# Substitutions in a nanobody designed against Hfq

The starting design is a 120-residue nanobody (VHH) that sits mainly across β-strands of its target, the RNA-binding protein Hfq from Acidobacteriota. All structures are modelled, and every statement about binding comes from a prediction of the interface rather than a measurement.

Target sequence: MNIQDEFLNNARKDKTILAVFFTNGKKIIGKIKNFDRFTILLELANKQEQLVFKHAISSMTPAKYMKQRQHFPLD

Starting design: QVQLQESGGGLVQAGGSLRLSCAASGSLSGILAMGWYRQAPGKQRELVAAIVSGIGIVYANSVKGRFTISRDNAANTVYLQMNSLKPEDTAVYYCNVYRLGRGSRIDPYWGQGTQVTVSS

Numbering is sequential along each chain and follows no antibody scheme. Binder Ala33, Tyr37, Leu47, Ala50, Val52 and Tyr98 gather around target Phe53. In CDR1, Leu32 touches target Leu51, while Ser53 and Ile55 of CDR2 meet target Gln50. CDR3 places Leu100, Ser104 and Ile106 along target Lys33, Asn34, Phe35, Leu41, Glu49 and Leu51. Framework Gln44 hydrogen-bonds to target Arg37.

Each mutant carries one binder substitution and is compared with the current lead, initially the starting design.

Mutant 1. With L100F, predicted binding suffers. Leu100 in CDR3 rests against target Glu49, but the phenylalanine mutant cannot be placed reliably on the target. A rigid ring may fit poorly here, though there are no dependable new contacts to inspect. The substitution is dropped.

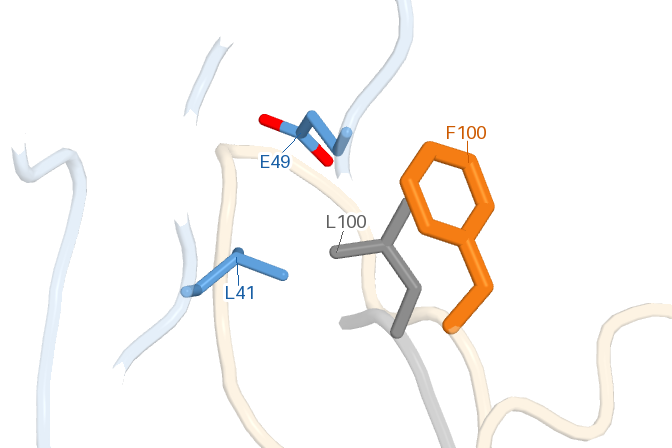
L100F beside target Leu41 and Glu49, with the old side chain gray, the new one orange and target residues blue, as in all the close-ups. These views use one predicted model apiece and draw its polar contacts as dashes; the discussion ignores those that don't recur across predictions.

Mutant 2. The takeaway for L100R is that predicted binding holds steady. Arginine replaces leucine's nonpolar contact with a salt bridge to target Glu49, and binder Tyr98 gains a hydrogen bond to target Asp36. The cost of stripping water from the charges may offset their attraction. Leu100 stays.

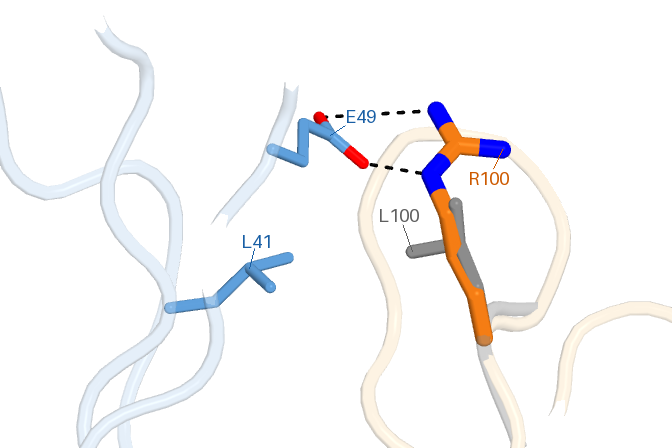
L100R with target Leu41 and Glu49.

Mutant 3. In a word, the prediction for S104N is worse. Ser104 in CDR3 lies against target Lys33 and hydrogen-bonds to target Glu49, with a backbone hydrogen bond to target Asn34. Asparagine leaves the modelled complex uncertain, perhaps because its larger amide cannot reproduce that arrangement. Serine is retained.

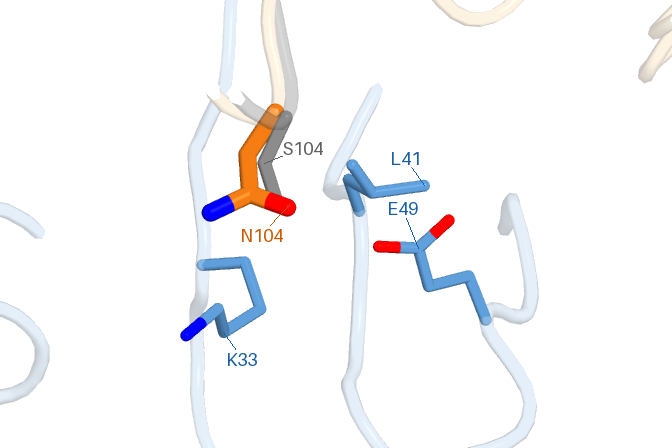
S104N with target Lys33, Leu41 and Glu49.

Mutant 4. I106R probably leaves the binder holding the target far less tightly, going by the model. Ile106 in CDR3 nestles among target Asn34, Phe35, Leu41 and Leu51, and with arginine no trustworthy binding arrangement emerges. This largely hydrophobic patch is likely a poor home for a long, charged side chain. The mutant is discarded.

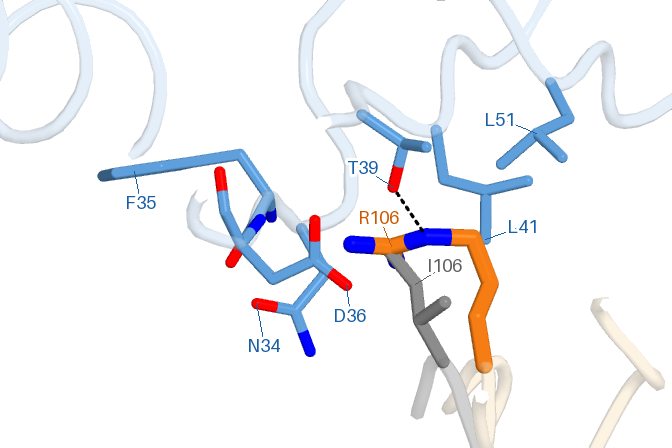
I106R with target Asn34, Phe35, Asp36, Thr39, Leu41 and Leu51.

Mutant 5. Once G30N is in the sequence, predicted affinity is higher. Neither glycine nor asparagine at this CDR1 position keeps a consistent contact with the target, but nearby binder Leu32 now reaches target Leu41. Replacing a flexible glycine may settle the loop, although the contacts do not establish this. The G30N mutant becomes the current lead.

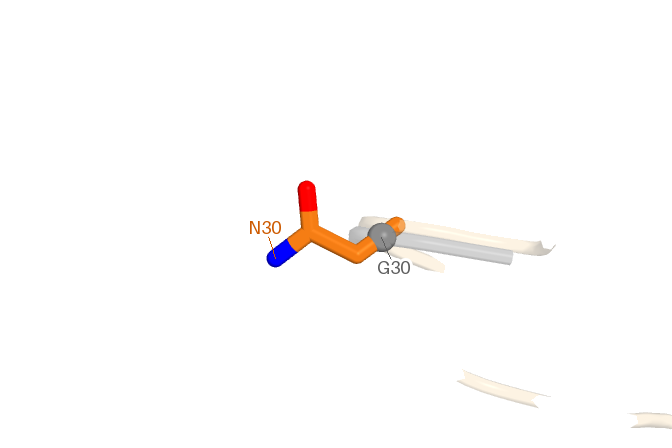
G30N, with no target residue close enough to be drawn.

Mutant 6. As for L100Y, predicted binding declines. Tyrosine preserves leucine's contacts with target Leu41 and Glu49 and adds a hydrogen bond to the glutamate. Binder Tyr98 also engages target Asp36, but binder Leu32 leaves target Leu41 and binder Gln44 loses its bond to target Arg37. Taken with the phenylalanine result, this suggests that a ring at position 100 disturbs the wider fit. Leucine is kept.

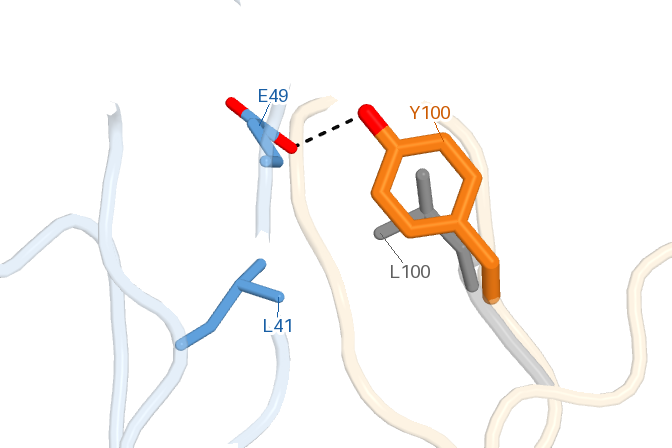
L100Y with target Leu41 and Glu49.

Mutant 7. The takeaway for G54R is that predicted binding improves. Gly54 in CDR2 only grazes target Gln50. Arginine lies along target Gln48 and hydrogen-bonds to target Gln50 and the backbone of Glu49. Its reach and hydrogen-bond donors appear to suit this polar stretch, outweighing the lost contacts of binder Leu47 with target His55 and binder Trp110 with target Phe38. The current lead now carries G30N and G54R.

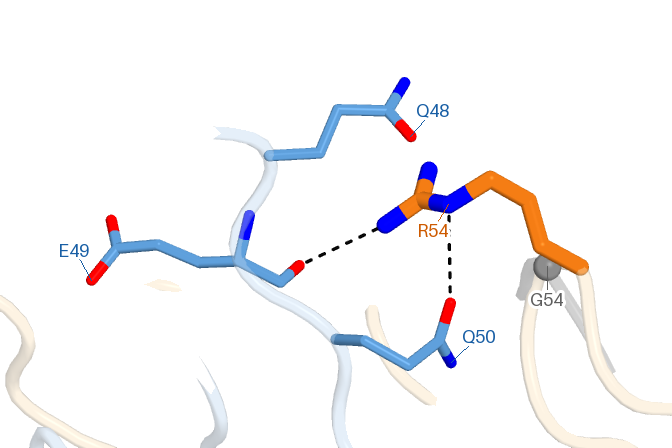
G54R with target Gln48, Glu49 and Gln50.

Mutant 8. Summed up in a word, L32M is predicted to be worse. Leu32 in CDR1 spans target Leu41 and Leu51, whereas methionine touches only Leu51. Binder Leu47 and Trp110 recover the contacts just lost, without rescuing the mutant. An unbranched, flexible chain may fit this hydrophobic surface less snugly than leucine does. The current lead stands.

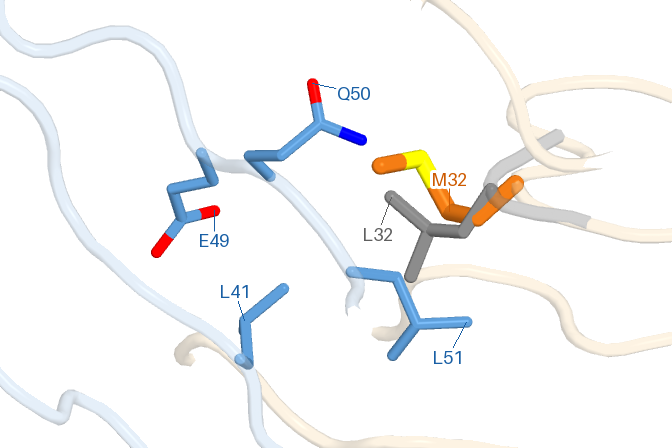
L32M with target Leu41, Glu49, Gln50 and Leu51.

Mutant 9. I55D is expected to leave the binder gripping the target less tightly. Ile55 in CDR2 leans on target Gln50. Aspartate hydrogen-bonds to it instead, but the backbone bond from binder Ser53 to that same glutamine disappears. Binder Trp110 regains target Phe38, yet the trade of nonpolar surface for a charge seems a poor one. Isoleucine remains.

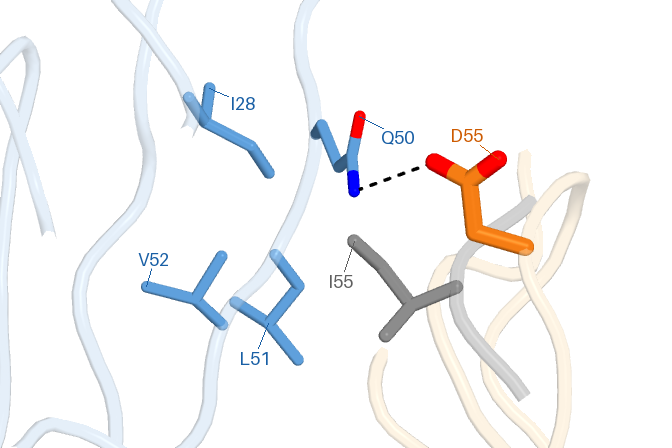
I55D with target Ile28, Gln50, Leu51 and Val52.

Mutant 10. With R54Y in the sequence, predicted affinity is much lower. Tyrosine merely brushes target Gln48 and Gln50, giving up arginine's hydrogen bonds to target Gln50 and the Glu49 backbone. Binder Tyr59 also loses its backbone bond to target His55. Bulk alone apparently cannot replace a flexible, positively charged donor, and Arg54 stays.

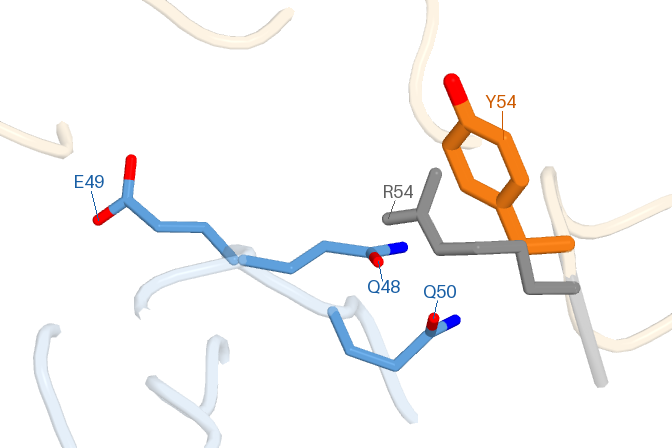
R54Y with target Gln48, Glu49 and Gln50.

Mutant 11. On the matter of I106L, predicted binding improves. Leucine keeps isoleucine's contacts with target Asn34, Phe35 and Leu41 but exchanges target Leu51 for Asp36. Binder Tyr98 now touches and hydrogen-bonds to target Asp36, while binder Leu32 slips off target Leu41. Moving the side-chain branch outward may fit the patch better while keeping it hydrophobic. The Tyr98 bond is unlikely to be the whole explanation, since it also appears in mutants 2 and 6. I106L joins G30N and G54R in the current lead.

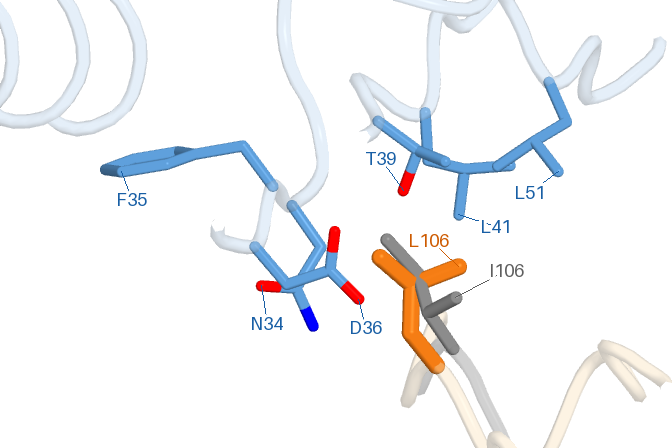
I106L with target Asn34, Phe35, Asp36, Thr39, Leu41 and Leu51.

Mutant 12. For S29R, the takeaway is that predicted binding stays about level. Neither residue at this CDR1 position has a lasting target contact, so the added charge seems to find no partner. A hydrogen bond that binder Arg54 makes to target Gln48 in the current lead is lost, with little apparent cost. S29R is not carried forward.

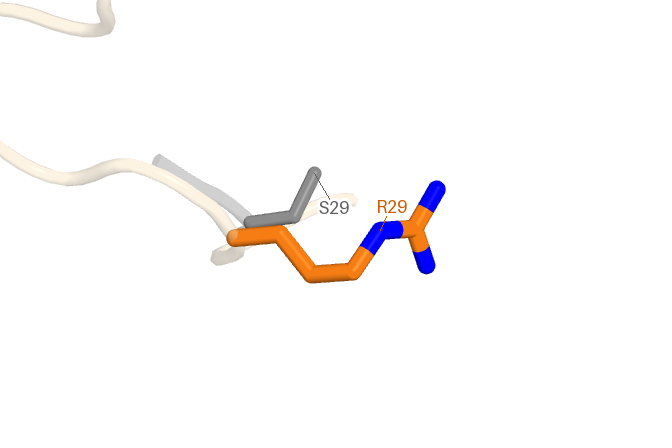
S29R, with no target residue near enough to show.

Mutant 13. In a word, the prediction for Y59S is neutral. This CDR2 residue hydrogen-bonds to target His55 through the backbone, and serine does so too, which suggests that the ring is dispensable. The bond from binder Arg54 to target Gln48 again drops out. With nothing gained, Tyr59 stays.

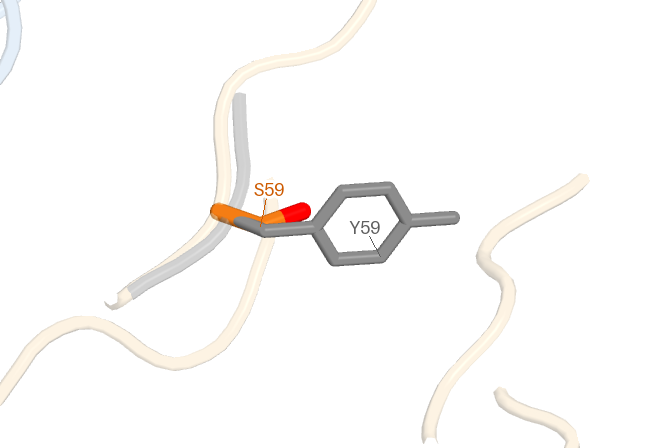
Y59S, with no target residue within drawing range.

Mutant 14. S104Q is likely, by prediction, to leave the binder more loosely attached. Glutamine still touches target Lys33 and hydrogen-bonds to target Glu49, now also lying against it, but serine's backbone bond to target Asn34 is gone. The longer side chain may push the loop out of position, as asparagine may have done. The substitution is set aside.

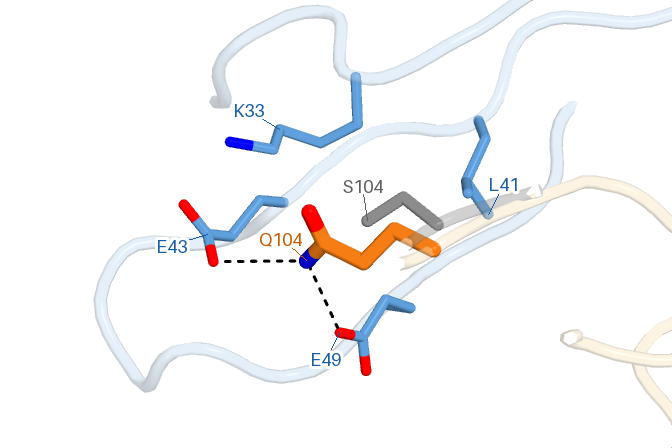
S104Q with target Lys33, Leu41, Glu43 and Glu49.

Mutant 15. Once R54T is in place, predicted affinity is far lower. Threonine hydrogen-bonds to target Gln50 but appears too short to replace arginine's bonds to target Gln48 and the Glu49 backbone. Farther off, binder Gln44 and Arg45 lose their hold on target Arg37 while binder Trp110 meets target Phe38, suggesting that the whole nanobody shifts. Arginine is retained.

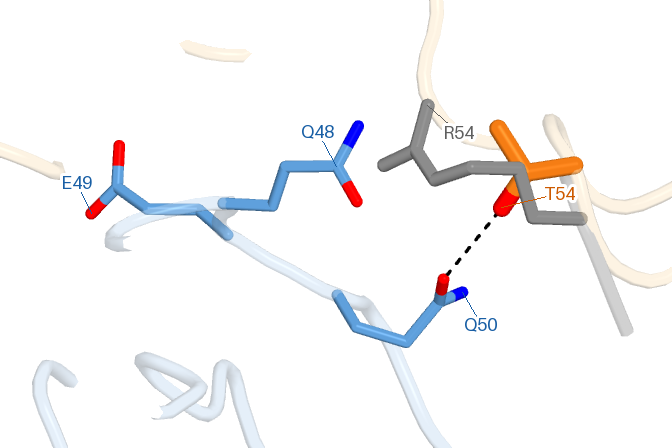
R54T with target Gln48, Glu49 and Gln50.

Mutant 16. Turning to A33G, predicted binding suffers. In the current lead, Ala33 of CDR1 only skims target Leu51 and Phe53, and glycine keeps just the faint Leu51 contact. Binder Tyr37, Leu47 and Ile55 pick up contacts, but the backbone bonds of binder Arg45 to target Arg37 and binder Tyr59 to target His55 are lost. Alanine may help by steadying the backbone, and it is kept.

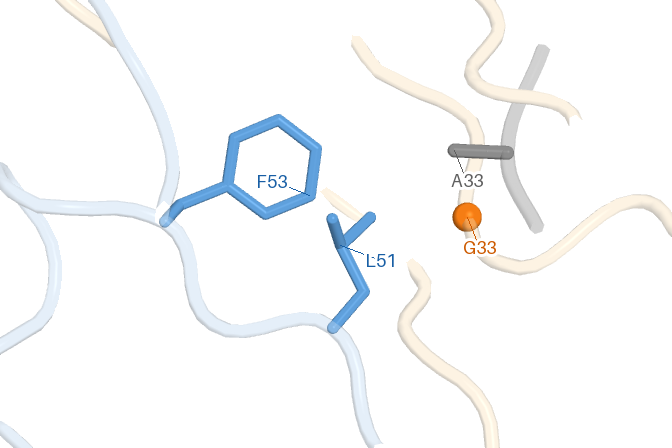
A33G with target Leu51 and Phe53.

Mutant 17. The takeaway for L32I is that predicted binding deteriorates. Both isomers touch target Leu51, and the mutant even adds contacts from binder Leu106 to target Leu51 and binder Trp110 to target Phe38. The contacts do not explain the decline, though branching close to the backbone may suit CDR1 less well. The current lead is unchanged.

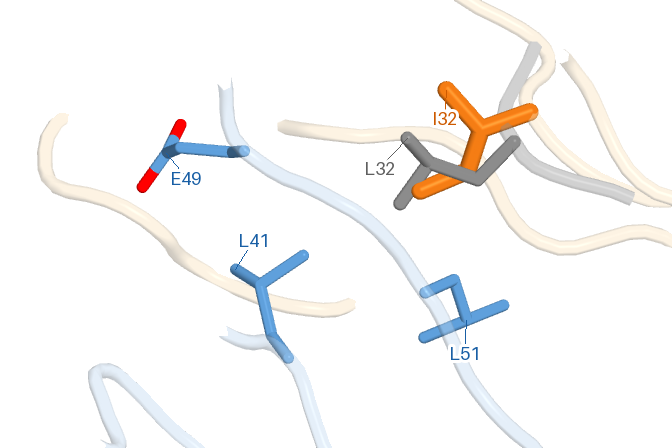
L32I with target Leu41, Glu49 and Leu51.

Mutant 18. Put briefly, the prediction for L32N is much worse. Asparagine still meets target Leu51, but presents a polar amide to a hydrocarbon side chain, which is probably costly. Binder Tyr59 loses its bond to target His55 and binder Leu100 leaves target Glu49. New contacts from binder Tyr37, Leu47 and Trp110 do not compensate, so Leu32 stays.

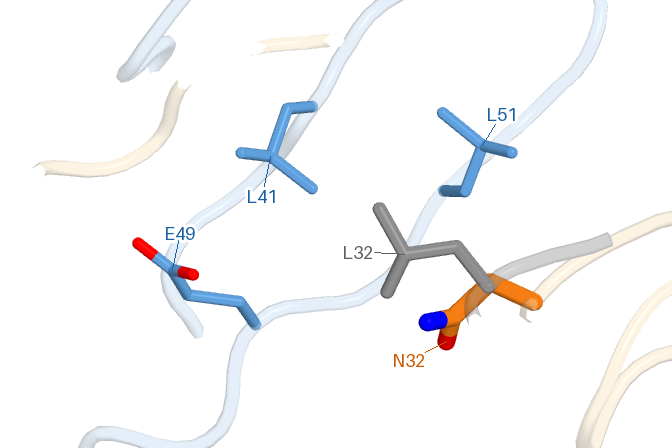
L32N with target Leu41, Glu49 and Leu51.

Mutant 19. S104G probably leaves the binder holding the target less firmly, according to the model. Glycine makes only glancing contact with target Leu41 and Glu49, and serine's hydrogen bonds to target Asn34 and Glu49 vanish. Binder Leu100 leaves target Leu41, and binder Leu106 moves from target Asn34 and Phe35 to Leu51. Since larger amides also fare worse, serine's small hydroxyl side chain seems to position this part of CDR3. It is retained.

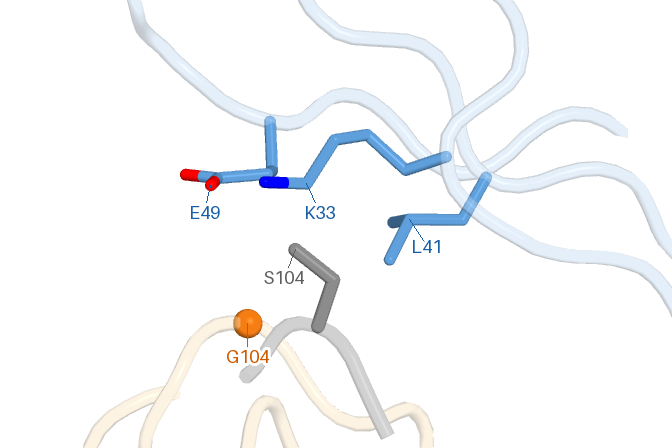
S104G with target Lys33, Leu41 and Glu49.

The best design overall is mutant 11, carrying G30N, G54R and I106L. Its interface is modelled with confidence, and its predicted binding is far better than that of the starting design.

Final design: QVQLQESGGGLVQAGGSLRLSCAASGSLSNILAMGWYRQAPGKQRELVAAIVSRIGIVYANSVKGRFTISRDNAANTVYLQMNSLKPEDTAVYYCNVYRLGRGSRLDPYWGQGTQVTVSS

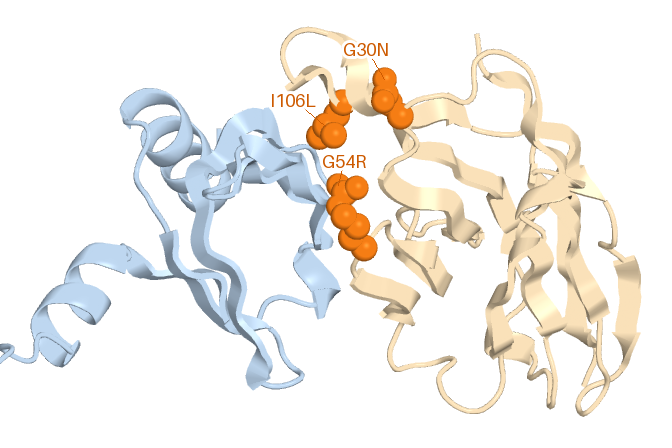
The whole final complex, with the target pale blue, the binder pale orange and the side chains that differ from the start as orange spheres.

Against this face of Hfq, the predictions favor a nonpolar centre with well-placed hydrogen bonds around it. Leucine is preferred at binder position 32, against target Leu51, and at 106, against target Asn34, Phe35, Asp36 and Leu41. Binder Leu47, Ala50 and Val52 cover target Phe53, and Tyr98 spans target Asp36, Thr39 and Leu51, although these binder positions are not varied here.

Along target Gln48 to Gln50, the predictions favor a long, positively charged donor, arginine, at binder position 54, with nonpolar isoleucine beside it at 55. Position 104 does best with a small serine bonding to target Asn34 and Glu49, and position 100 accepts leucine or arginine. Asparagine at 30 and alanine at 33 are both preferred to glycine, while 29 and 59 tolerate the changes tried.

The predictions argue against rings at 100, arginine at 106, aspartate at 55, tyrosine or threonine at 54, and amides or glycine at 104. At 32, even conservative replacements lower predicted binding, and a polar one lowers it sharply. An added hydrogen bond or salt bridge is no guarantee of a predicted gain, and is best judged alongside the contacts it displaces.